# Editing a nanobody against peptidyl-tRNA hydrolase

The surface this nanobody covered on its target, a peptidyl-tRNA hydrolase from ecological metagenomes, was made of helices and neighbouring loops, with hydrophobic side chains lying beside acidic ones. All structures and changes in binding described here were computed, not measured.

Target sequence: MTNIGPGKTGVVESDTSPVLYILMRTDLASMNAGKGHAQASHASNAFWKHVSDKYLNHSADVDVLFGEEIEDLVNQWRFETPQGFGTVLVLGVNEIEMRTAVDVADKVGYVSGVVHDPTYPLVDGDFCHFIPLDTCGYIFGDKNDPLLGAVVGNFNLHP

Starting nanobody: EVQLVESGGGLVQPGGSLRLSCAASGFTISDYSMAWFRQAPGKEREFVAESLFDDLTIYGASVVGRFTMSRDDSKNTVYLQMNSLRAEDTAVYYCAARLGWNLLAGYDYWGQGTLVTVSS

A model of the two together, with the target as the first chain:
């Protein structure tokens, strides 16, 4: 965070550090490492679909909250690499933590959502059930924003 | 001219309470996200609380459950009620403001701060 002195008006130029947080559930006994990797991939795709659908066609949609700022931050993020992805951090959460953090992030105006897998495999004895399940969440913002830090700051990196 | 003026700081015993005020002039707080930060000697500035324009309040982990932020639009003032104070709450407390749409660019206005000392 840039040092901003007391008693002065102004935004001091600071580095922005776009980050995609993935809030991966650790309270699902059925979620092994392979399933977790698949769900993280779903979160990345859901994030990109969310951004593409809502923010990257902003010229005609003046109702989008923070549209230009989010588009700029997303562009900074996706141009961190030639393959179009930026920094991703995967955090371990339980279901309540996931839902609360995503709900708060949405109300604040961050790009966020819950990943719904309509066919999540759940093994029960001799049977495999395919159930709809909310497996992880995503929150995108500037890592240097203290508010984003407060939303996700108590979560540990996913093991 | 935009000003944020904090008041209410002072010396208090551990377990005690204080209420800080931040009076704004030159703008209407209803259009802004209002925040409290603190800085203890030798430490980085720490997020304390932010009251967003949609009645949502976010607290830092070190103060959640002990501090309550509120606003009074008729007085153009925000408050920080600090309960169950601890020695580690000793700091200069700063009020800050940003437009709601400016969540990605930091805070536009800062006050001069008010000192809170929690002495055992």
């Amino acid at each position: 965070m840039t040092n901003i002195g007391p008693g002065k008006t102004g935004v001091v130029e600071s580095d922005t550090s776009p980050v995609l947080y993935i809030l991966m559930r650790t309270d699902l006994a059925s979620m092994n490492a392979g399933k977790g990797h698949a769900q993280a991939s779903h979160a990345s795709n859901a994030f990109w679909k969310h951004v593409s659908d809502k923010y990257l066609n902003h010229s005609a949609d003046v109702d989008v909250l923070f549209g230009e700022e989010i588009e700029d931050l997303v562009n900074q993020w996706r141009f961190e690499t030639p393959q179009g992805f930026g920094t991703v951090l995967v955090l371990g959460v339980n279901e309540i933590e996931m839902r609360t953090a995503v709900d708060v992030a949405d109300k604040v105006g961050y790009v966020s959502g819950v990943v719904h897998d309509p066919t999540y495999p759940l093994v029960d004895g001799d049977f495999c059930h395919f159930i709809p399940l909310d497996t992880c969440g995503y929150i995108f913002g500037d890592k240097n924003d203290p508010l984003l830090g407060a939303v996700v700051g108590n979560f540990n990196l996913h093991p | 001219e935009v000003q944020l003026v904090e008041s209410g700081g002072g010396l208090v015993q551990p377990g005690g309470s204080l209420r800080l005020s931040c009076a704004a002039s030159g703008f209407t707080i209803s259009d802004y996200s209002m925040a409290w930060f603190r800085q203890a000697p030798g430490k980085e500035r720490e997020f304390v609380a932010e009251s967003l324009f949609d009645d949502l309040t976010i607290y830092g982990a070190s103060v959640v459950g002990r501090f309550t932020m509120s606003r009074d639009d008729s007085k153009n003032t925000v408050y920080l009620q600090m309960n169950s104070l601890r020695a580690e709450d000793t700091a200069v407390y700063y009020c800050a403001a940003r437009l709601g749409w400016n969540l990605l660019a930091g805070y536009d206005y800062w006050g001069q701060g008010t000192l809170v000392t929690v002495s055992s």

Residues are numbered sequentially along each chain, without an antibody numbering scheme. At the start, the binder's framework and CDR2 rested on target Val108, Pro146, Leu147 and Ala150. Its CDR3 covered target Phe66, Glu69, Ile70 and Leu73 and formed a salt bridge with target Asp145. Each variant was made by editing the running best, initially this starting design, and was compared with it.

## L103I + D108E

In CDR3, binder Leu103 lay against target Phe66 and Val108, while binder Asp108 had no steady contact. The L103I + D108E change was predicted to hurt binding and was dropped. The variant could not be placed confidently on the target, and neither edit could be blamed individually.

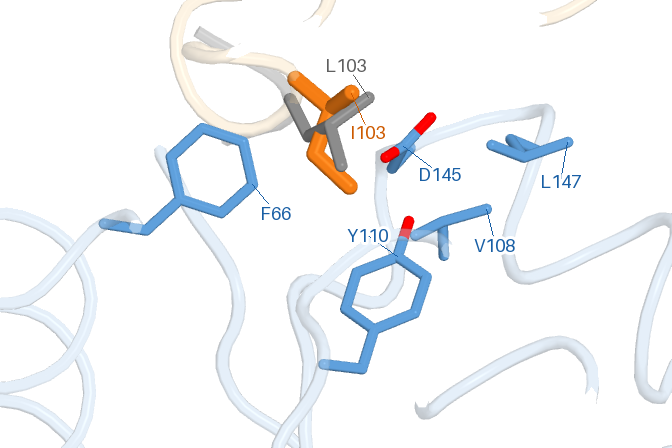
L103I near target Phe66 and Val108, with the old side chain gray, the new one orange and target residues blue. Throughout, dashed lines are the polar contacts of just the one model drawn; the text goes by what most predictions agree on, which may be fewer bonds.

## W101Y

Binder Trp101, also in CDR3, rested on target Phe66. The modelled interface after W101Y was plausibly less stable, so tryptophan stayed. No reliable pose emerged. In this version of the loop, the smaller ring may have covered Phe66 less well.

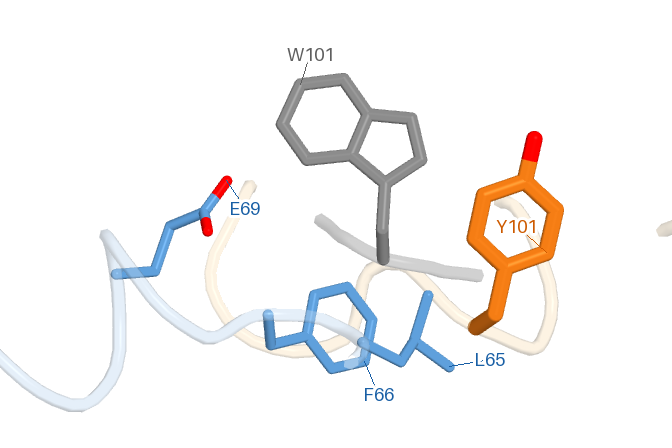
W101Y beside target Leu65, Phe66 and Glu69.

## I58V + A105G

Binder Ile58 in CDR2 touched target Leu147, and binder Ala105 in CDR3 had no lasting contact. Prediction placed I58V + A105G above the running best, and both edits were kept. The pose shifted: Val58 reached target Ala150 as well as Leu147, and binder Phe47 also met Leu147. Gly105 made no steady contact. Trimming the side chains may have let the binder settle closer, though their contributions were not separated.

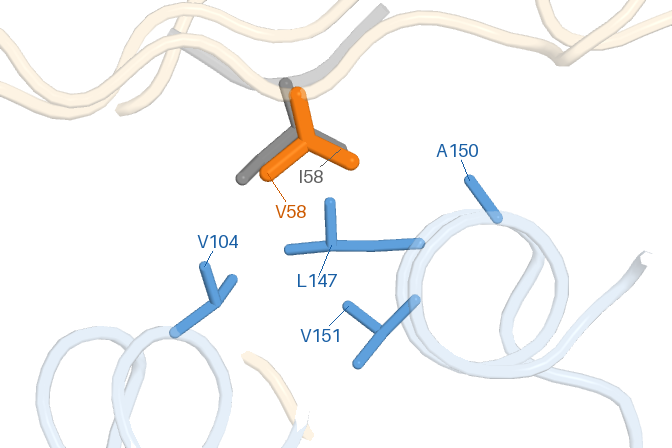
I58V among target Val104, Leu147, Ala150 and Val151.

## V58E

Binder Val58 now sat on target Leu147 and Ala150. With V58E applied, predicted binding was greatly reduced, and valine stayed. The binder had no dependable placement. A carboxylate probably paid heavily for losing water against this nonpolar patch.

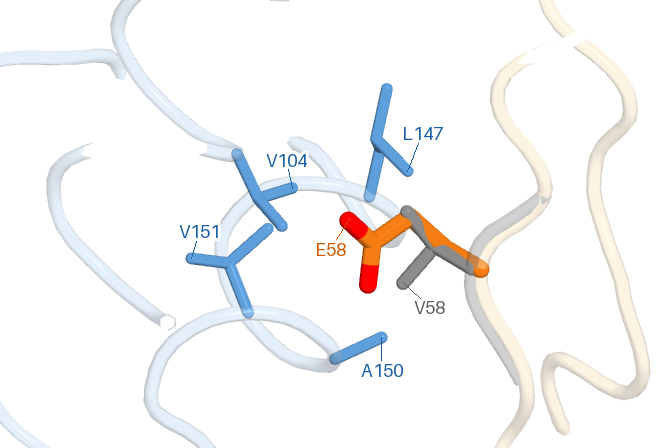
V58E, laid onto the earlier design's pose, near target Leu147 and Ala150.

## E50Y

Binder Glu50 in CDR2 leaned on target Leu147. Predicted binding after E50Y deteriorated sharply, and the edit was discarded. The pose became uncertain. Although tyrosine might seem a better partner for leucine, its rigid ring may not have fitted where the flexible glutamate did.

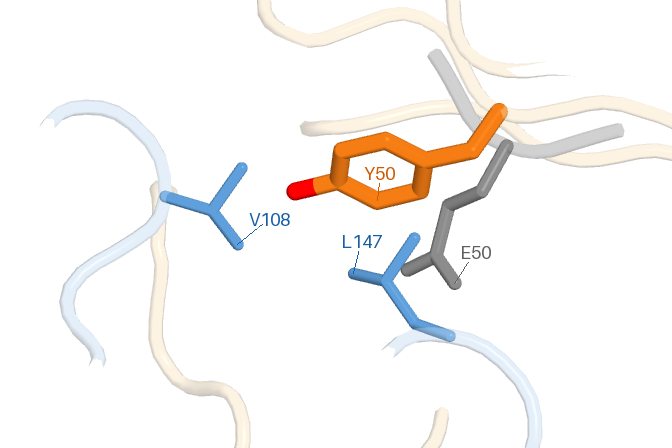
E50Y near target Val108 and Leu147.

## N102R

Binder Asn102 in CDR3 only grazed target Phe66. In the N102R variant, the modelled interaction was strengthened, and this became the running best. Arg102 brushed target Glu69 as the pose shifted. Binder Leu103 gained target Tyr110, while binder Leu104 lost Ile70 and Tyr110, and binder Val58 lost Ala150. Attraction between arginine and the acidic Glu69 may have helped, although no salt bridge appeared at this stage.

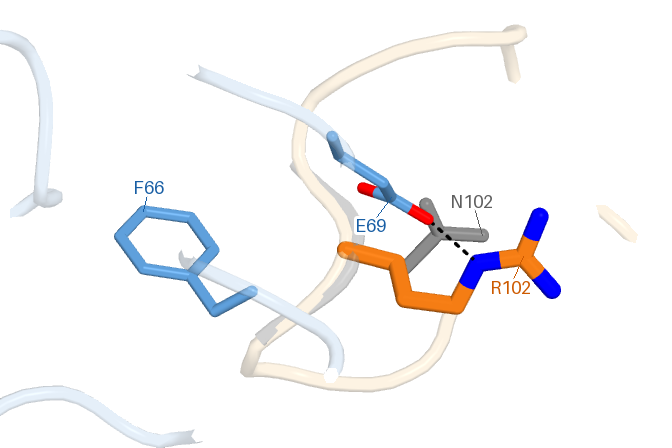
N102R beside target Phe66 and Glu69.

## L103V

Binder Leu103 now lay against target Tyr110. The L103V change was expected to hurt binding, so leucine was retained. Val103 still touched Tyr110, so the contacts did not explain the loss. Being one carbon smaller, valine perhaps filled the space less well.

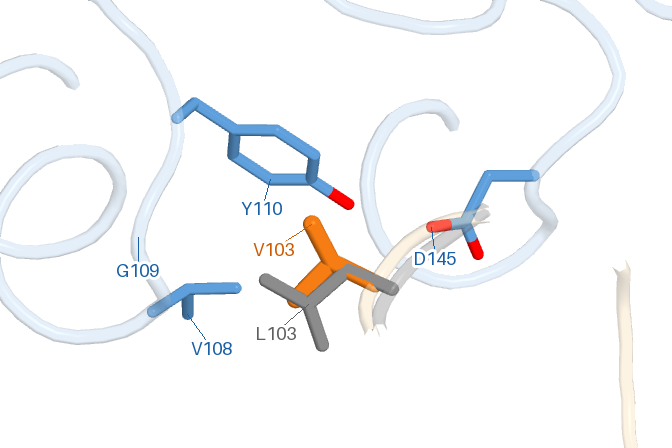
L103V near target Val108, Gly109 and Tyr110.

## R102G + Y107H

Binder Arg102 lightly touched target Glu69, and binder Tyr107 in CDR3 rested on target Pro146. The computed interface after R102G + Y107H was plausibly far less stable, and both edits were dropped. No trustworthy pose was found. Removing a positive charge, loosening the backbone or shrinking the ring over the proline could each have contributed.

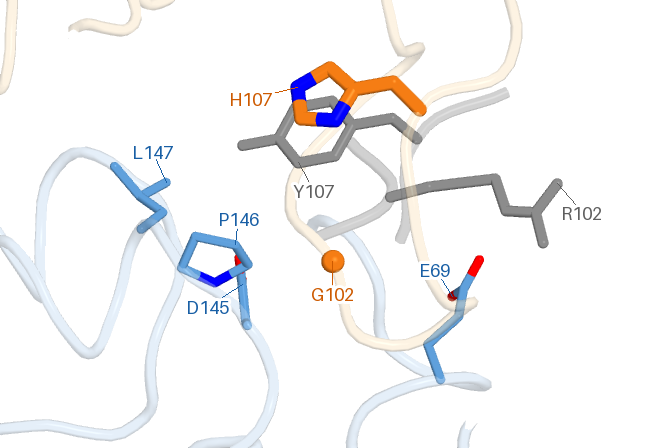
R102G + Y107H with target Glu69, Asp145, Pro146 and Leu147.

## R98Y

Binder Arg98, at the base of CDR3, formed the salt bridge with target Asp145. Prediction placed R98Y far below the running best, so arginine stayed. The variant found no convincing position, probably because a neutral ring could not replace the charge pair.

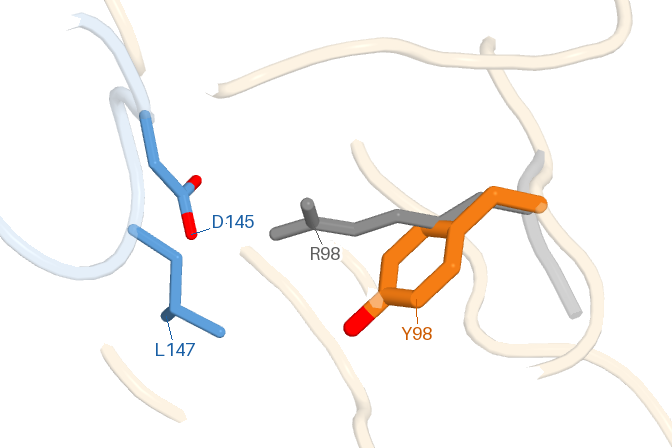
R98Y, laid onto the earlier design's pose, near target Asp145 and Leu147.

## R98T

The same binder arginine, paired with target Asp145, was next changed to threonine. With R98T applied, expected binding was greatly reduced, and the edit was set aside. Again the pose was unresolved. Since a large and a small neutral residue both fared badly, arginine's charge and reach were the likely requirements.

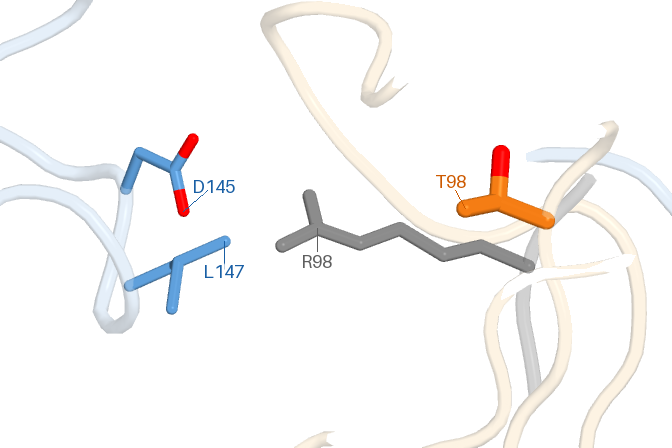
R98T near target Asp145 and Leu147.

## G105Y

Binder Gly105 had no persistent contact with the target. Modelled binding after G105Y deteriorated, and glycine remained. Tyr105 reached target Glu69, but the pose moved and binder Leu56 lost target Lys107. The ring seemed to gain its contact at the expense of the fit elsewhere.

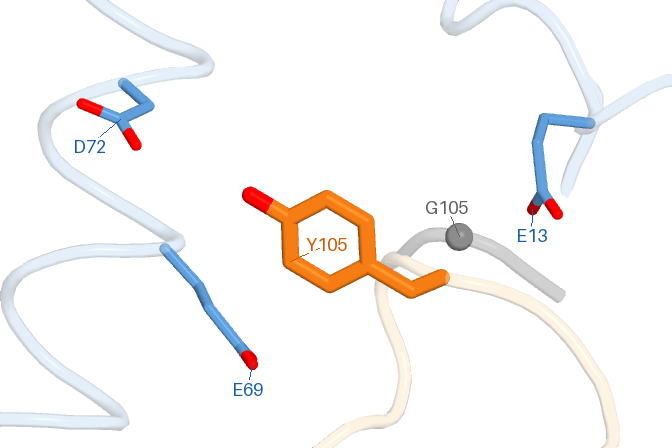
G105Y with target Glu13, Glu69 and Asp72.

## L104T

Binder Leu104 in CDR3 lay against target Glu69 and Leu73. In the L104T variant, the predicted interaction was strengthened, and the edit was carried forward. Thr104 touched target Thr16 and Glu69, hydrogen bonding to Glu69 through both side chain and backbone. The backbone of binder Gly105 also gained a hydrogen bond to target Asp142. A small polar residue apparently suited this acidic edge better than leucine.

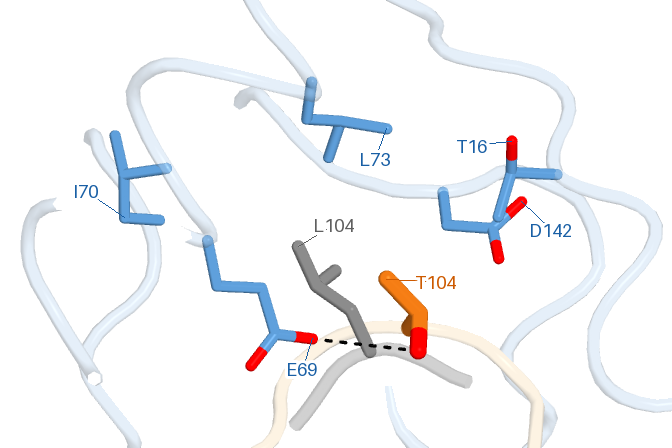
L104T among target Thr16, Glu69, Ile70, Leu73 and Asp142.

## L52Y + W101M

Binder Leu52 in CDR2 touched target Val108, while binder Trp101 covered target Leu65 and Phe66. The L52Y + W101M change was predicted to hurt binding and was not kept. Tyr52 stayed on Val108 and hydrogen bonded to its backbone, but Met101 merely skimmed target Glu69. Losing aromatic cover over Leu65 and Phe66 may have outweighed the new bond, though neither edit was tested alone.

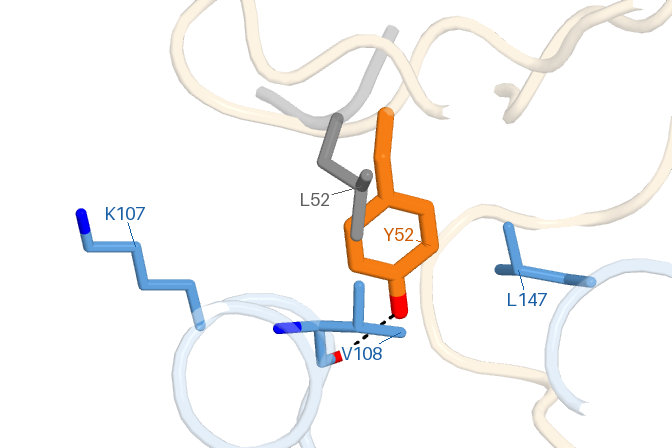
L52Y near target Lys107, Val108 and Leu147.

## F53S + G106R

Binder Phe53 in CDR2 had no steady contact, and binder Gly106 in CDR3 just brushed target Ser14. The modelled interface after F53S + G106R was plausibly more stable, and both edits joined the running best. Neither new residue held a contact, leaving the gain unexplained. Longer-range attraction between arginine and the acidic surface was one possibility.

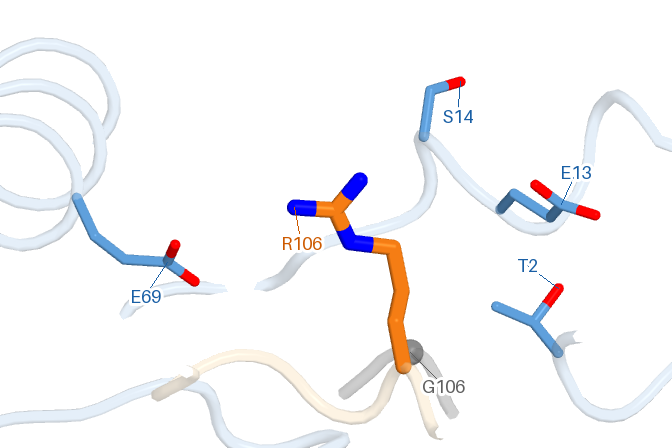
G106R with target Thr2, Glu13, Ser14 and Glu69.

## V58K + L103F

Binder Val58 touched target Leu147. Binder Leu103 by now nestled among target Phe66, Ile70, Gly109 and Tyr110, with a backbone hydrogen bond to Glu69. Prediction placed V58K + L103F far below the running best, and both edits were dropped. The variant could not be positioned reliably. Lysine may have suited the nonpolar patch as poorly as glutamate had, or phenylalanine may have overfilled its site.

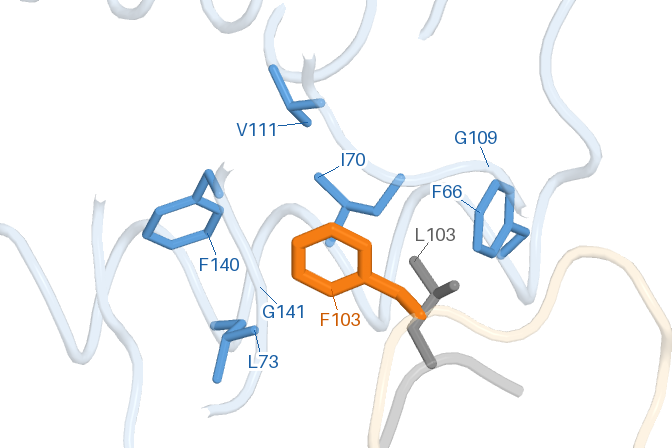
L103F among target Phe66, Ile70, Leu73 and Gly109.

## G105W

Binder Gly105 held its backbone hydrogen bond to target Asp142. With G105W applied, predicted binding was reduced, so glycine stayed. Trp105 met target Ser14, Asn144 and Asp145, but the Asp142 bond disappeared, the pose shifted and binder Thr104 lost target Thr16. As with tyrosine, bulk here probably displaced the binder.

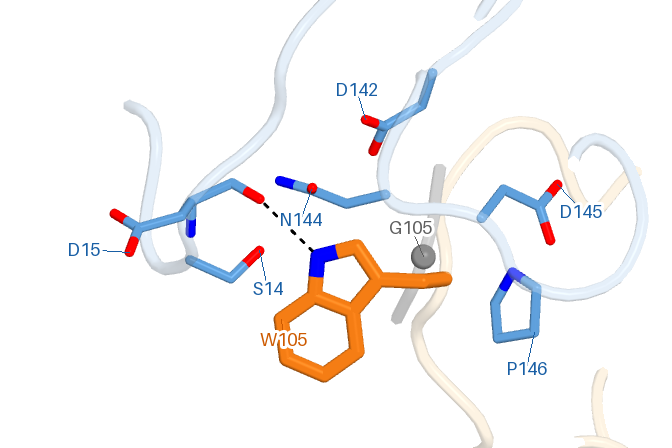
G105W near target Ser14, Asp142, Asn144 and Asp145.

## W101Y + L103I

Binder Trp101 covered target Leu65, Phe66 and Glu69. Binder Leu103 still touched target Phe66, Ile70, Gly109 and Tyr110, with its backbone bonded to Glu69. Computed binding after W101Y + L103I improved, and both edits were kept. Tyr101 retained tryptophan's partners, while Ile103 lay along target Phe66, Glu69, Ile70 and Leu73. Binder Thr104 gained packing against target Asp142 but lost its backbone bond to Glu69.

Both edits had appeared in losing variants earlier, W101Y alone and L103I with D108E. Their new pairing, or the intervening changes to CDR3, may have made the difference.

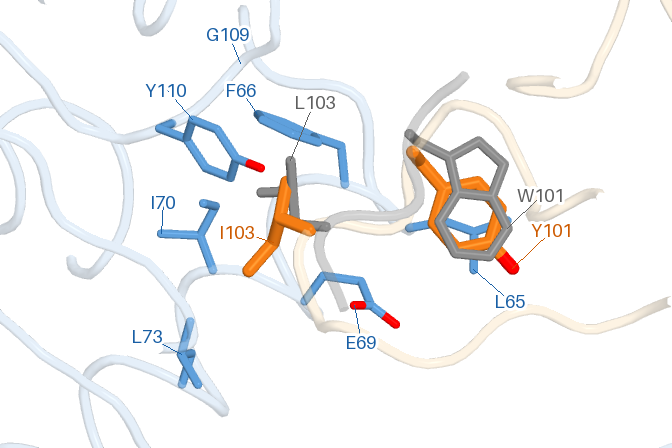
W101Y + L103I with target Leu65, Phe66, Glu69, Ile70 and Leu73.

## The final design

That variant was the best overall, with a confidently modelled interface and far better predicted binding than the start. It carried F53S + I58V + W101Y + N102R + L103I + L104T + A105G + G106R.

Final nanobody: EVQLVESGGGLVQPGGSLRLSCAASGFTISDYSMAWFRQAPGKEREFVAESLSDDLTVYGASVVGRFTMSRDDSKNTVYLQMNSLRAEDTAVYYCAARLGYRITGRYDYWGQGTLVTVSS

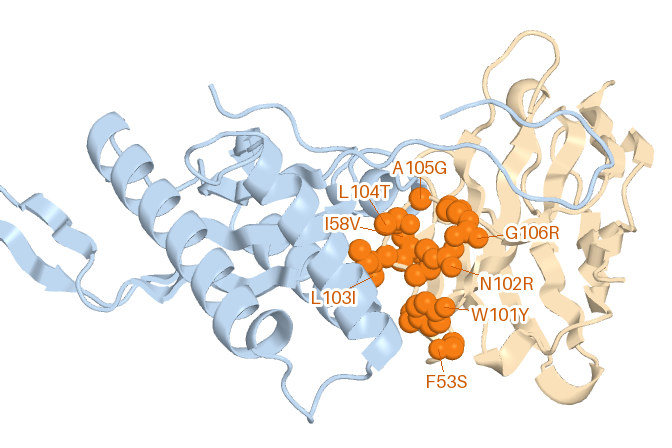
The final complex, with the target pale blue, the binder pale orange and side chains that differ from the start as orange spheres.

## What the target wanted

The predictions favored mostly nonpolar cover for target Val108, Pro146, Leu147 and Ala150, supplied by binder Phe37, Phe47, Leu52, Leu56, Val58 and Tyr107, with Glu50 also against Leu147. On the helix bearing target Phe66, they favored an aromatic ring at binder position 101 and leucine or isoleucine at 103, with the better choice depending on the rest of the loop.

At the acidic sites, they favored binder Arg98 against target Asp145 and binder Arg102 against target Glu69, both forming salt bridges in the final model. A small polar residue suited binder position 104, and glycine at 105 left the backbone close enough to bond with target Asp142.

The predictions argued against replacing binder Arg98 with a neutral residue, placing charge at binder position 58, shrinking 103 to valine, or putting large rings at 50 or 105. New contacts were no guarantee of better predicted binding when they disturbed the existing fit.